# Fitting an antibody to a rat S100 calcium-binding protein

The surface this antibody covers on a rat S100 calcium-binding protein is mostly helical, with oily methionine, leucine and isoleucine side chains set among negatively charged glutamates.

Target sequence: MAQNLTSTEQEIMELLMILQEFSVKKIDKLDVQEVKRLFREELPNFLKAMDEATKNKILNDKGKEMPFDEIWDMIGRMALEYRKKNSNALKD

Starting antibody Fv: VH: QVQLVQSGAEVKKPGASVKVSCKVSGYSITGLDTHWVRQAPGKGLEWMGGFFPYYDVAIYAQKFQGRVTMTEDTSTDTAYMELSSLRSEDTAVYYCATRDISQKGGARIDPWGRGTLVTVSS VL: QSALTQPPSASGSPGQSVTISCTGTSSDVRSLRYVSWYQQHPGKAPKLMIYEVSKRASGVPDRFSGSKSGNTASLTVSGLQAEDEADYYCSSSDPSGSRAVFGTGTKVTVL

All structures here are computed, and each effect on binding reflects how a prediction model judges the interface, with nothing measured. Numbering is sequential along each chain. Antibody residues are marked heavy or light, and all others belong to the target. Each candidate is built on, and compared with, the best so far, called the working design.

## Heavy lysine 104 to histidine, light aspartate 94 to arginine

Heavy Lys104 rests against Glu21, while light Asp94 touches Ile18 and the like-charged Glu14. What happens when both change?

Predicted affinity rises, and both mutations are kept. Heavy His104 hydrogen-bonds to Glu21 and the Val24 backbone, and light Arg94 forms salt bridges with Glu11 and Glu14. Turning repulsion into attraction probably helps, though either mutation could be responsible.

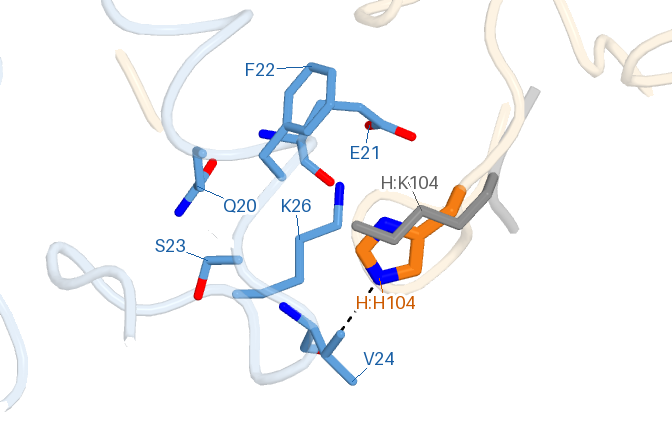
Heavy lysine 104 (gray) to histidine (orange), with target residues including Glu21, Val24 and Lys26 in blue. In every panel, a dashed line is a polar contact in that particular model; the description keeps to bonds found in a majority of the models.

## Heavy phenylalanine 52 to methionine, light serine 98 to arginine

Heavy Phe52 lies against Met17, and light Ser98 hydrogen-bonds to Glu14. How do two flexible replacements fare?

The candidate scores below the working design. Heavy Met52 still meets Met17 and light Arg98 pairs with Glu21, but heavy Tyr55 loses Leu16, which may offset the new salt bridge.

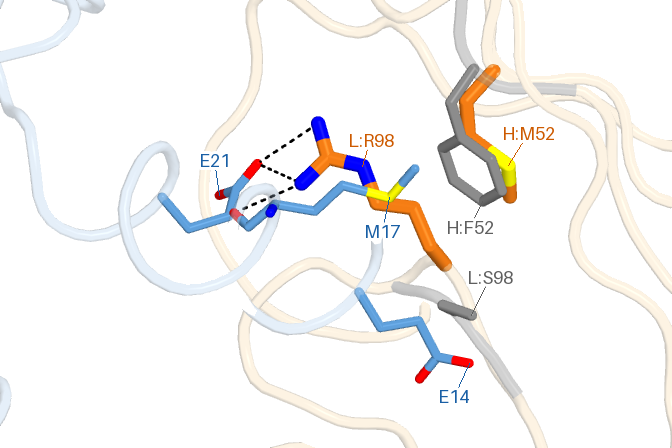
Light serine 98 to arginine and heavy phenylalanine 52 to methionine, with Glu14, Met17 and Glu21.

## Heavy histidine 104 to lysine, light arginine 33 to lysine

Heavy His104 contacts Glu21, Val24 and Lys26, and light Arg33 bonds to the Glu41 backbone. What do lysines do here?

Predicted affinity holds steady, and neither is adopted. Heavy Lys104 bonds to the Gln20 backbone, while light Lys33 simply touches Glu41. This hints that the earlier gain owes more to light Arg94 than to the histidine.

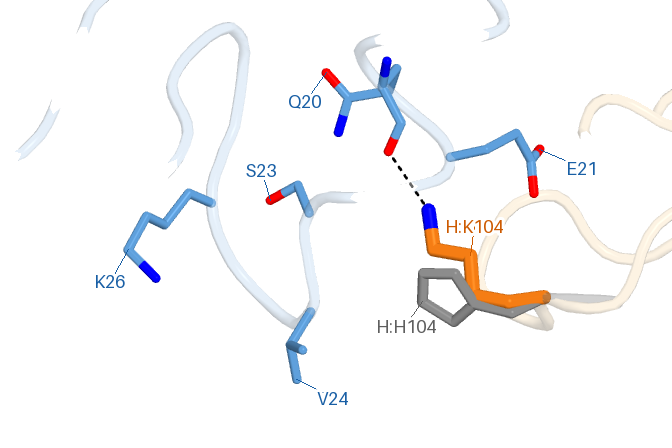
Heavy histidine 104 to lysine, with Gln20, Glu21 and Val24.

## Heavy isoleucine 59 to glutamate, light arginine 33 to glutamine

Heavy Ile59 sits against Gln10, Glu14 and Met17, and light Arg33 against Glu41. What follows from a shift toward negative charge?

The pair is predicted to be severely damaging, and the antibody cannot be placed reliably. An acid beside Glu14 is a plausible cause, although the lost arginine may contribute.

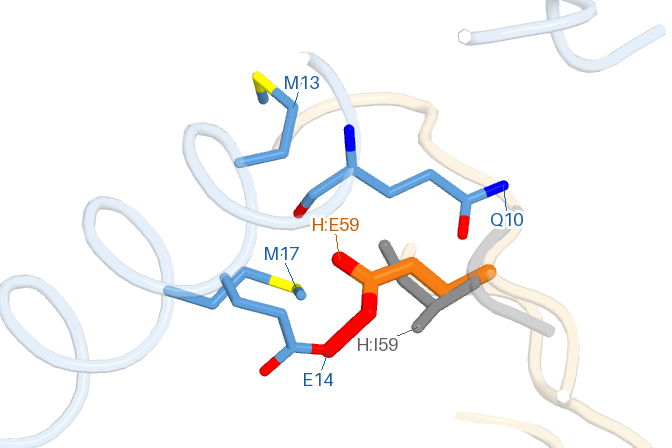
Heavy isoleucine 59 to glutamate, with Gln10, Glu14 and Met17.

## Heavy aspartate 56 to proline, light arginine 30 to serine

Heavy Asp56 only grazes Met1 and Ala2, and light Arg30 has no lasting partner. Do such peripheral positions matter?

The mutations are computed to be favorable and carry forward. Neither new residue holds the target steadily, so their contacts do not explain the gain, though light Arg33 picks up a salt bridge with Glu42.

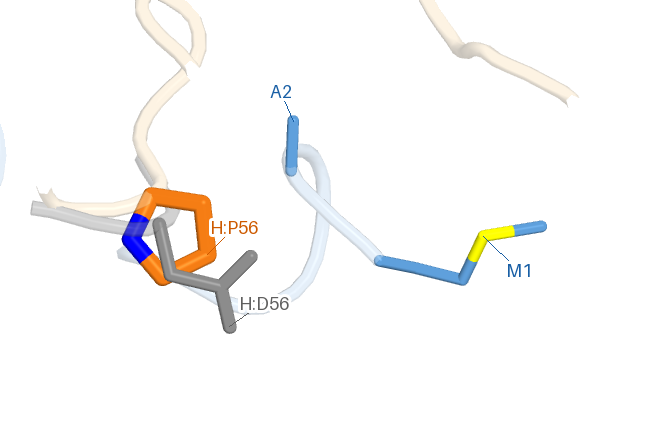
Heavy aspartate 56 to proline, with Met1 and Ala2.

## Heavy phenylalanine 52 to leucine, heavy isoleucine 101 to leucine

Heavy Phe52 covers Met17, while heavy Ile101 brushes Lys26. How does leucine serve at both?

Predicted affinity falls sharply. Heavy Leu52 keeps Met17 and heavy Leu101 makes a backbone hydrogen bond to Lys26, but heavy His104 loses some contacts. The methionine may prefer an aromatic neighbor.

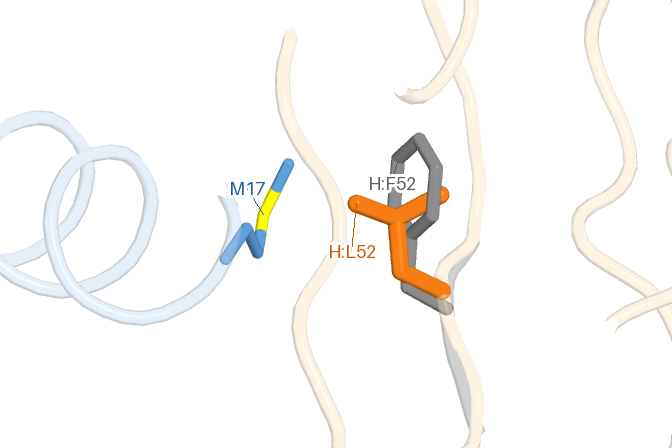
Heavy phenylalanine 52 to leucine, with Met17.

## Light serine 98 to arginine, light arginine 99 to tyrosine

Light Ser98 hydrogen-bonds to Glu14, and light Arg99 bridges to Glu11 and Glu14. Can the charge move over by one position?

This candidate scores far below the working design. Light Arg98 pairs with Glu14, but light Tyr99 finds no stable contact, suggesting that the charge's exact placement matters.

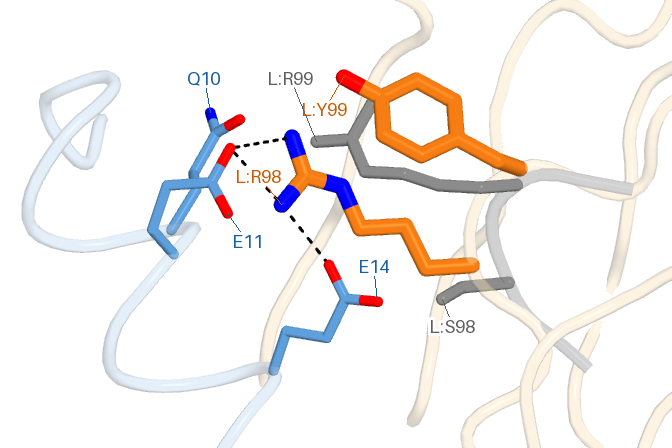
Light arginine 99 to tyrosine and light serine 98 to arginine, with Glu11 and Glu14.

## Heavy valine 57 to phenylalanine

Heavy Val57 nestles against Leu5 and Met13. What does a larger hydrophobic group bring?

The mutation is computed to be unfavorable. The ring adds Gln10, Glu14 and Met17 to its contacts, but heavy Ile59 loses Gln10 and light Ser98 its bond to Glu14. It appears to crowd out its neighbors.

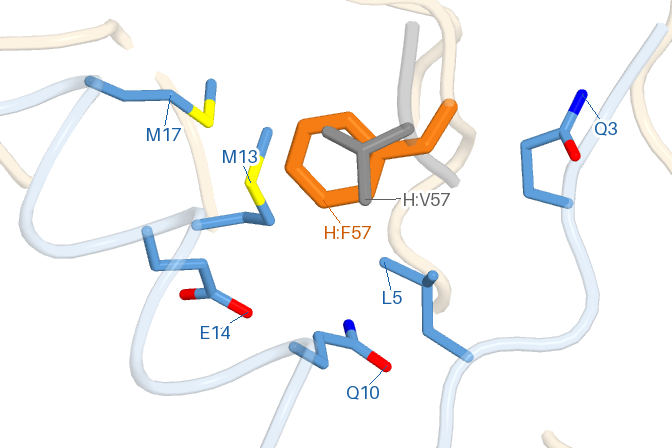
Heavy valine 57 to phenylalanine, with Leu5, Gln10 and Met13.

## Heavy tyrosine 55 to proline, light proline 95 to arginine

Heavy Tyr55 spans Met13, Leu16 and Met17, and light Pro95 touches Ile18, Glu21, Phe22 and Glu42. How does losing an aromatic ring balance against gaining a charge?

Predicted affinity falls, even though light Arg95 bridges to Glu21, Glu41 and Glu42. Heavy Pro55 misses Met17 and heavy Val57 leaves Met13, so lost packing may outweigh the added attraction.

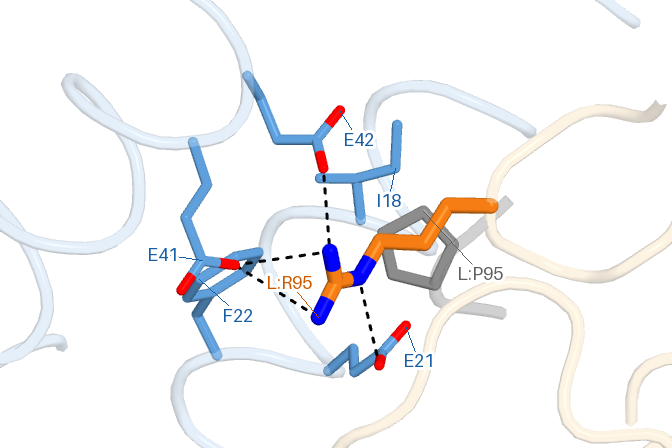
Light proline 95 to arginine, with Glu21, Glu41 and Glu42.

## Heavy histidine 104 to tyrosine, light arginine 33 to tyrosine

Heavy His104 bonds to Glu21, and light Arg33 to Glu41 and Glu42. What if both become tyrosine?

The pair is predicted to be tolerated, without gain, and is not kept. Heavy Tyr104 merely skims Lys26 and Arg37, while light Tyr33 leans on Glu41. The lost bonds seem dispensable, or are offset by a new one from light Tyr34 to Glu41.

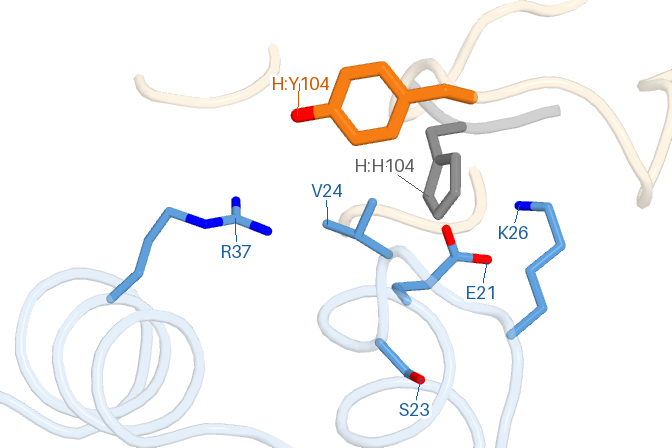
Heavy histidine 104 to tyrosine, with Glu21, Lys26 and Arg37.

## Light proline 95 to serine

Light Pro95 still meets Ile18, Glu21, Phe22 and Glu42. How does a small polar residue compare?

It scores above the working design and is retained. Light Ser95 touches only Glu21, but the antibody shifts: heavy Val57 and heavy Gln65 reach Gln10, and light Arg94 reaches Ile18. A less constrained loop may permit this seating.

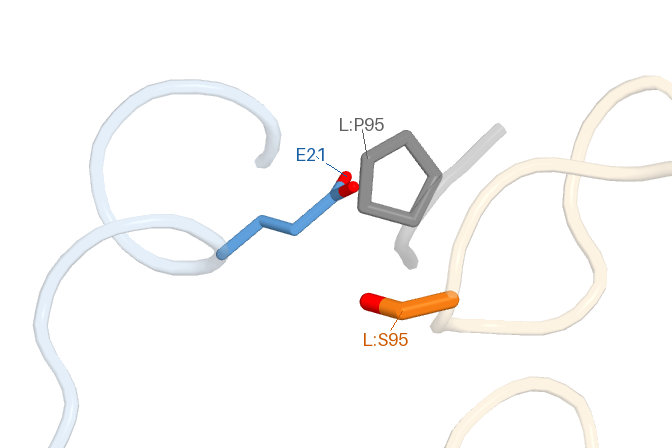
Light proline 95 to serine near Glu21, with the old binder overlaid on the new pose.

## Light serine 95 to isoleucine

Light Ser95 contacts Glu21 alone. What comes of adding hydrophobic bulk?

Predicted affinity drops. Light Ile95 regains Ile18 and Phe22, but the pose moves and light Arg94 loses Ile18 and Glu21. Like proline, isoleucine may occupy room that the arginine uses better.

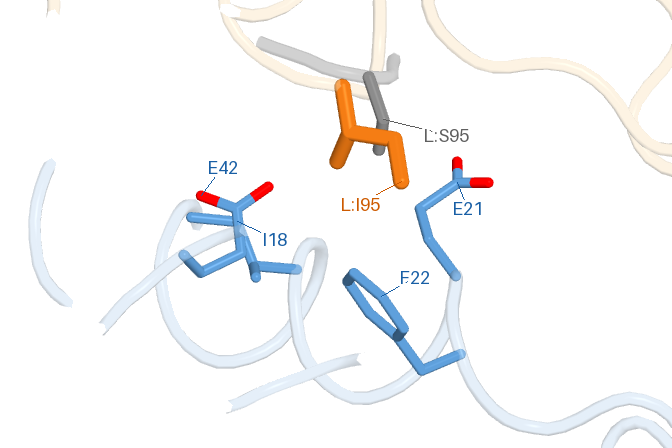
Light serine 95 to isoleucine near Ile18, Glu21 and Phe22, with the old binder overlaid on the new pose.

## Light arginine 94 to threonine

Light Arg94 now lies along Ile18 and bridges to Glu21 and Glu42. Can a short neutral residue stand in?

The mutation is predicted to be damaging. Light Thr94 makes no lasting contact, which suggests that this position needs reach and positive charge.

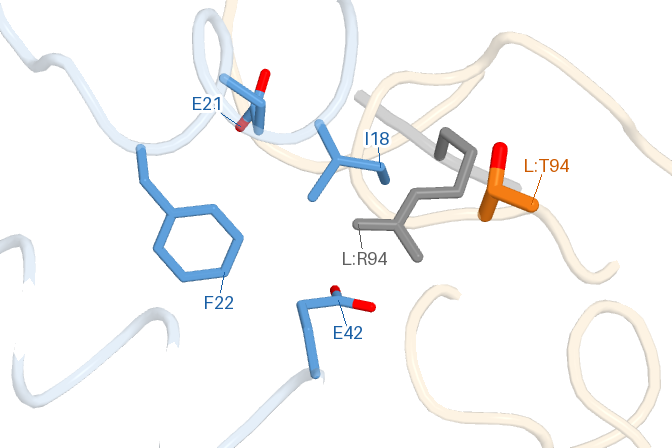
Light arginine 94 to threonine, with Ile18, Glu21 and Glu42.

## Heavy phenylalanine 52 to tyrosine, light arginine 33 to lysine

Heavy Phe52 touches Met17, and light Arg33 pairs with Glu42. Do two conservative mutations make a difference?

Together they are computed to be unfavorable. Heavy Tyr52 keeps Met17, but light Lys33 turns to Glu41, and the shifted antibody gives up contacts with Gln10. Either mutation could drive that rearrangement.

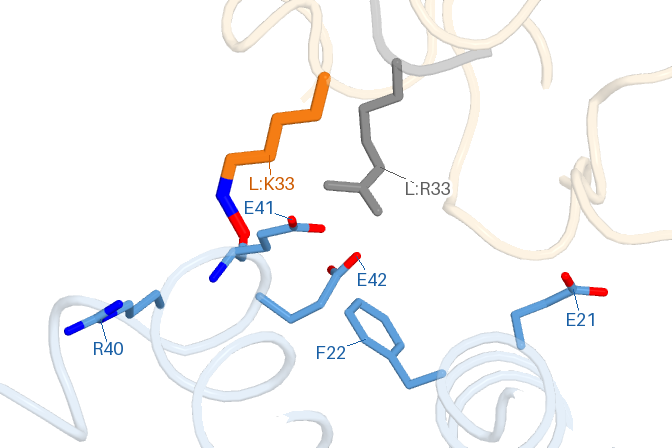
Light arginine 33 to lysine, with Glu41 and Glu42.

## Heavy valine 57 to tryptophan, light tyrosine 34 to glutamine

Heavy Val57 fits among Leu5, Gln10 and Met13, while light Tyr34 hardly reaches Glu21. What if one grows and the other shrinks?

Predicted affinity falls steeply. Heavy Trp57 meets Met13 and Met17, light Gln34 has no steady partner, and in the altered pose light Arg94 trades Glu21 and Glu42 for Glu11. As with phenylalanine, bulk at heavy position 57 is a likely factor.

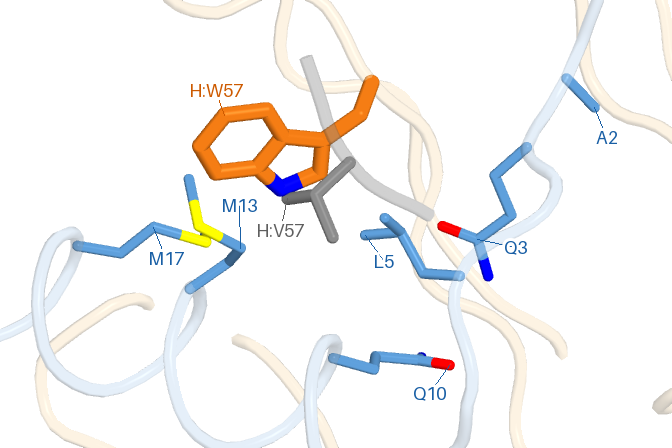
Heavy valine 57 to tryptophan, with Leu5, Gln10, Met13 and Met17.

## Heavy tyrosine 54 to phenylalanine, heavy tyrosine 55 to glutamine

Heavy Tyr54 touches Ile27, and heavy Tyr55 covers Met13, Leu16 and Met17 while bonding to Gln20. How replaceable are they?

The candidate scores below the working design. Heavy Phe54 moves to Gln20, heavy Gln55 keeps only the methionines, and light Arg94 loses its bridges to Glu21 and Glu42. Thinner coverage of the helix may contribute.

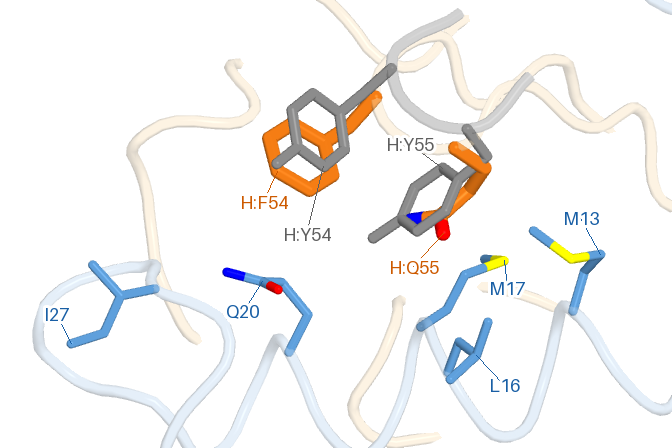
Heavy tyrosine 55 to glutamine and heavy tyrosine 54 to phenylalanine, with Leu16, Gln20 and Ile27.

## Heavy tyrosine 55 to threonine, light arginine 94 to lysine

Heavy Tyr55 holds Met13, Leu16, Met17 and Gln20, and light Arg94 holds Ile18, Glu21 and Glu42. What do smaller side chains achieve?

Predicted affinity declines as the pose shifts. Heavy Thr55 lacks the Leu16 and Gln20 contacts, and light Lys94 pairs with Glu14 instead. Either loss might explain the result.

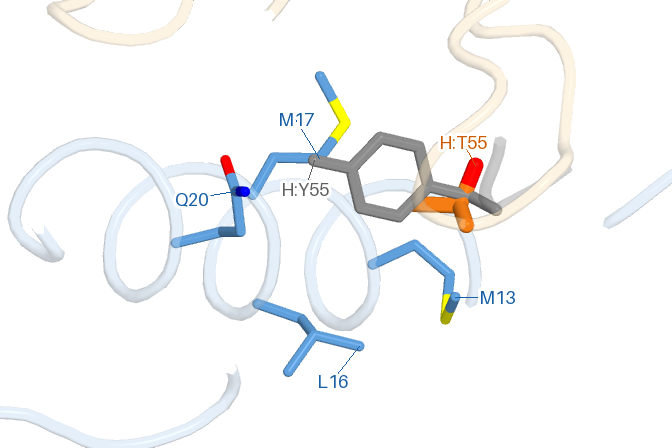
Heavy tyrosine 55 to threonine, with Met13, Leu16, Met17 and Gln20.

## What this target wants from a binder

The best design carries heavy Pro56 and His104 with light Ser30, Arg94 and Ser95. It scores far above the start, with a confidently predicted interface.

Final sequence: VH: QVQLVQSGAEVKKPGASVKVSCKVSGYSITGLDTHWVRQAPGKGLEWMGGFFPYYPVAIYAQKFQGRVTMTEDTSTDTAYMELSSLRSEDTAVYYCATRDISQHGGARIDPWGRGTLVTVSS VL: QSALTQPPSASGSPGQSVTISCTGTSSDVSSLRYVSWYQQHPGKAPKLMIYEVSKRASGVPDRFSGSKSGNTASLTVSGLQAEDEADYYCSSSRSSGSRAVFGTGTKVTVL

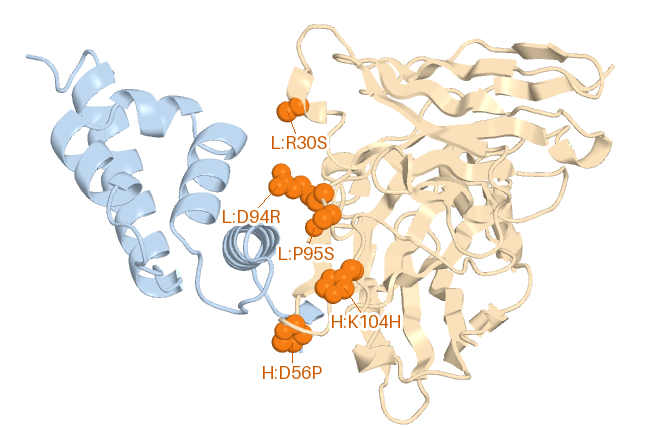
The final complex, with the target pale blue, the binder pale orange and mutated side chains as orange spheres.

The predictions favor aromatic cover over Met13, Leu16 and Met17 from heavy Phe52 and Tyr55, although those positions change only in paired mutations. Beside them, they favor the modest hydrophobic side chains of heavy Val57 and Ile59, around Leu5 and Gln10.

For the glutamates, they favor well-placed arginines: most clearly light Arg94 at Glu21 and Glu42, and probably light Arg99 at Glu14. Light position 95 does best with a small serine, while heavy 104 and light 33 accept some variation.

The predictions argue against bulk at heavy 57 or light 95 and, less certainly, an acid at heavy 59. Extra contacts from one side chain can come at the expense of its neighbors, so judge each mutation across the whole interface.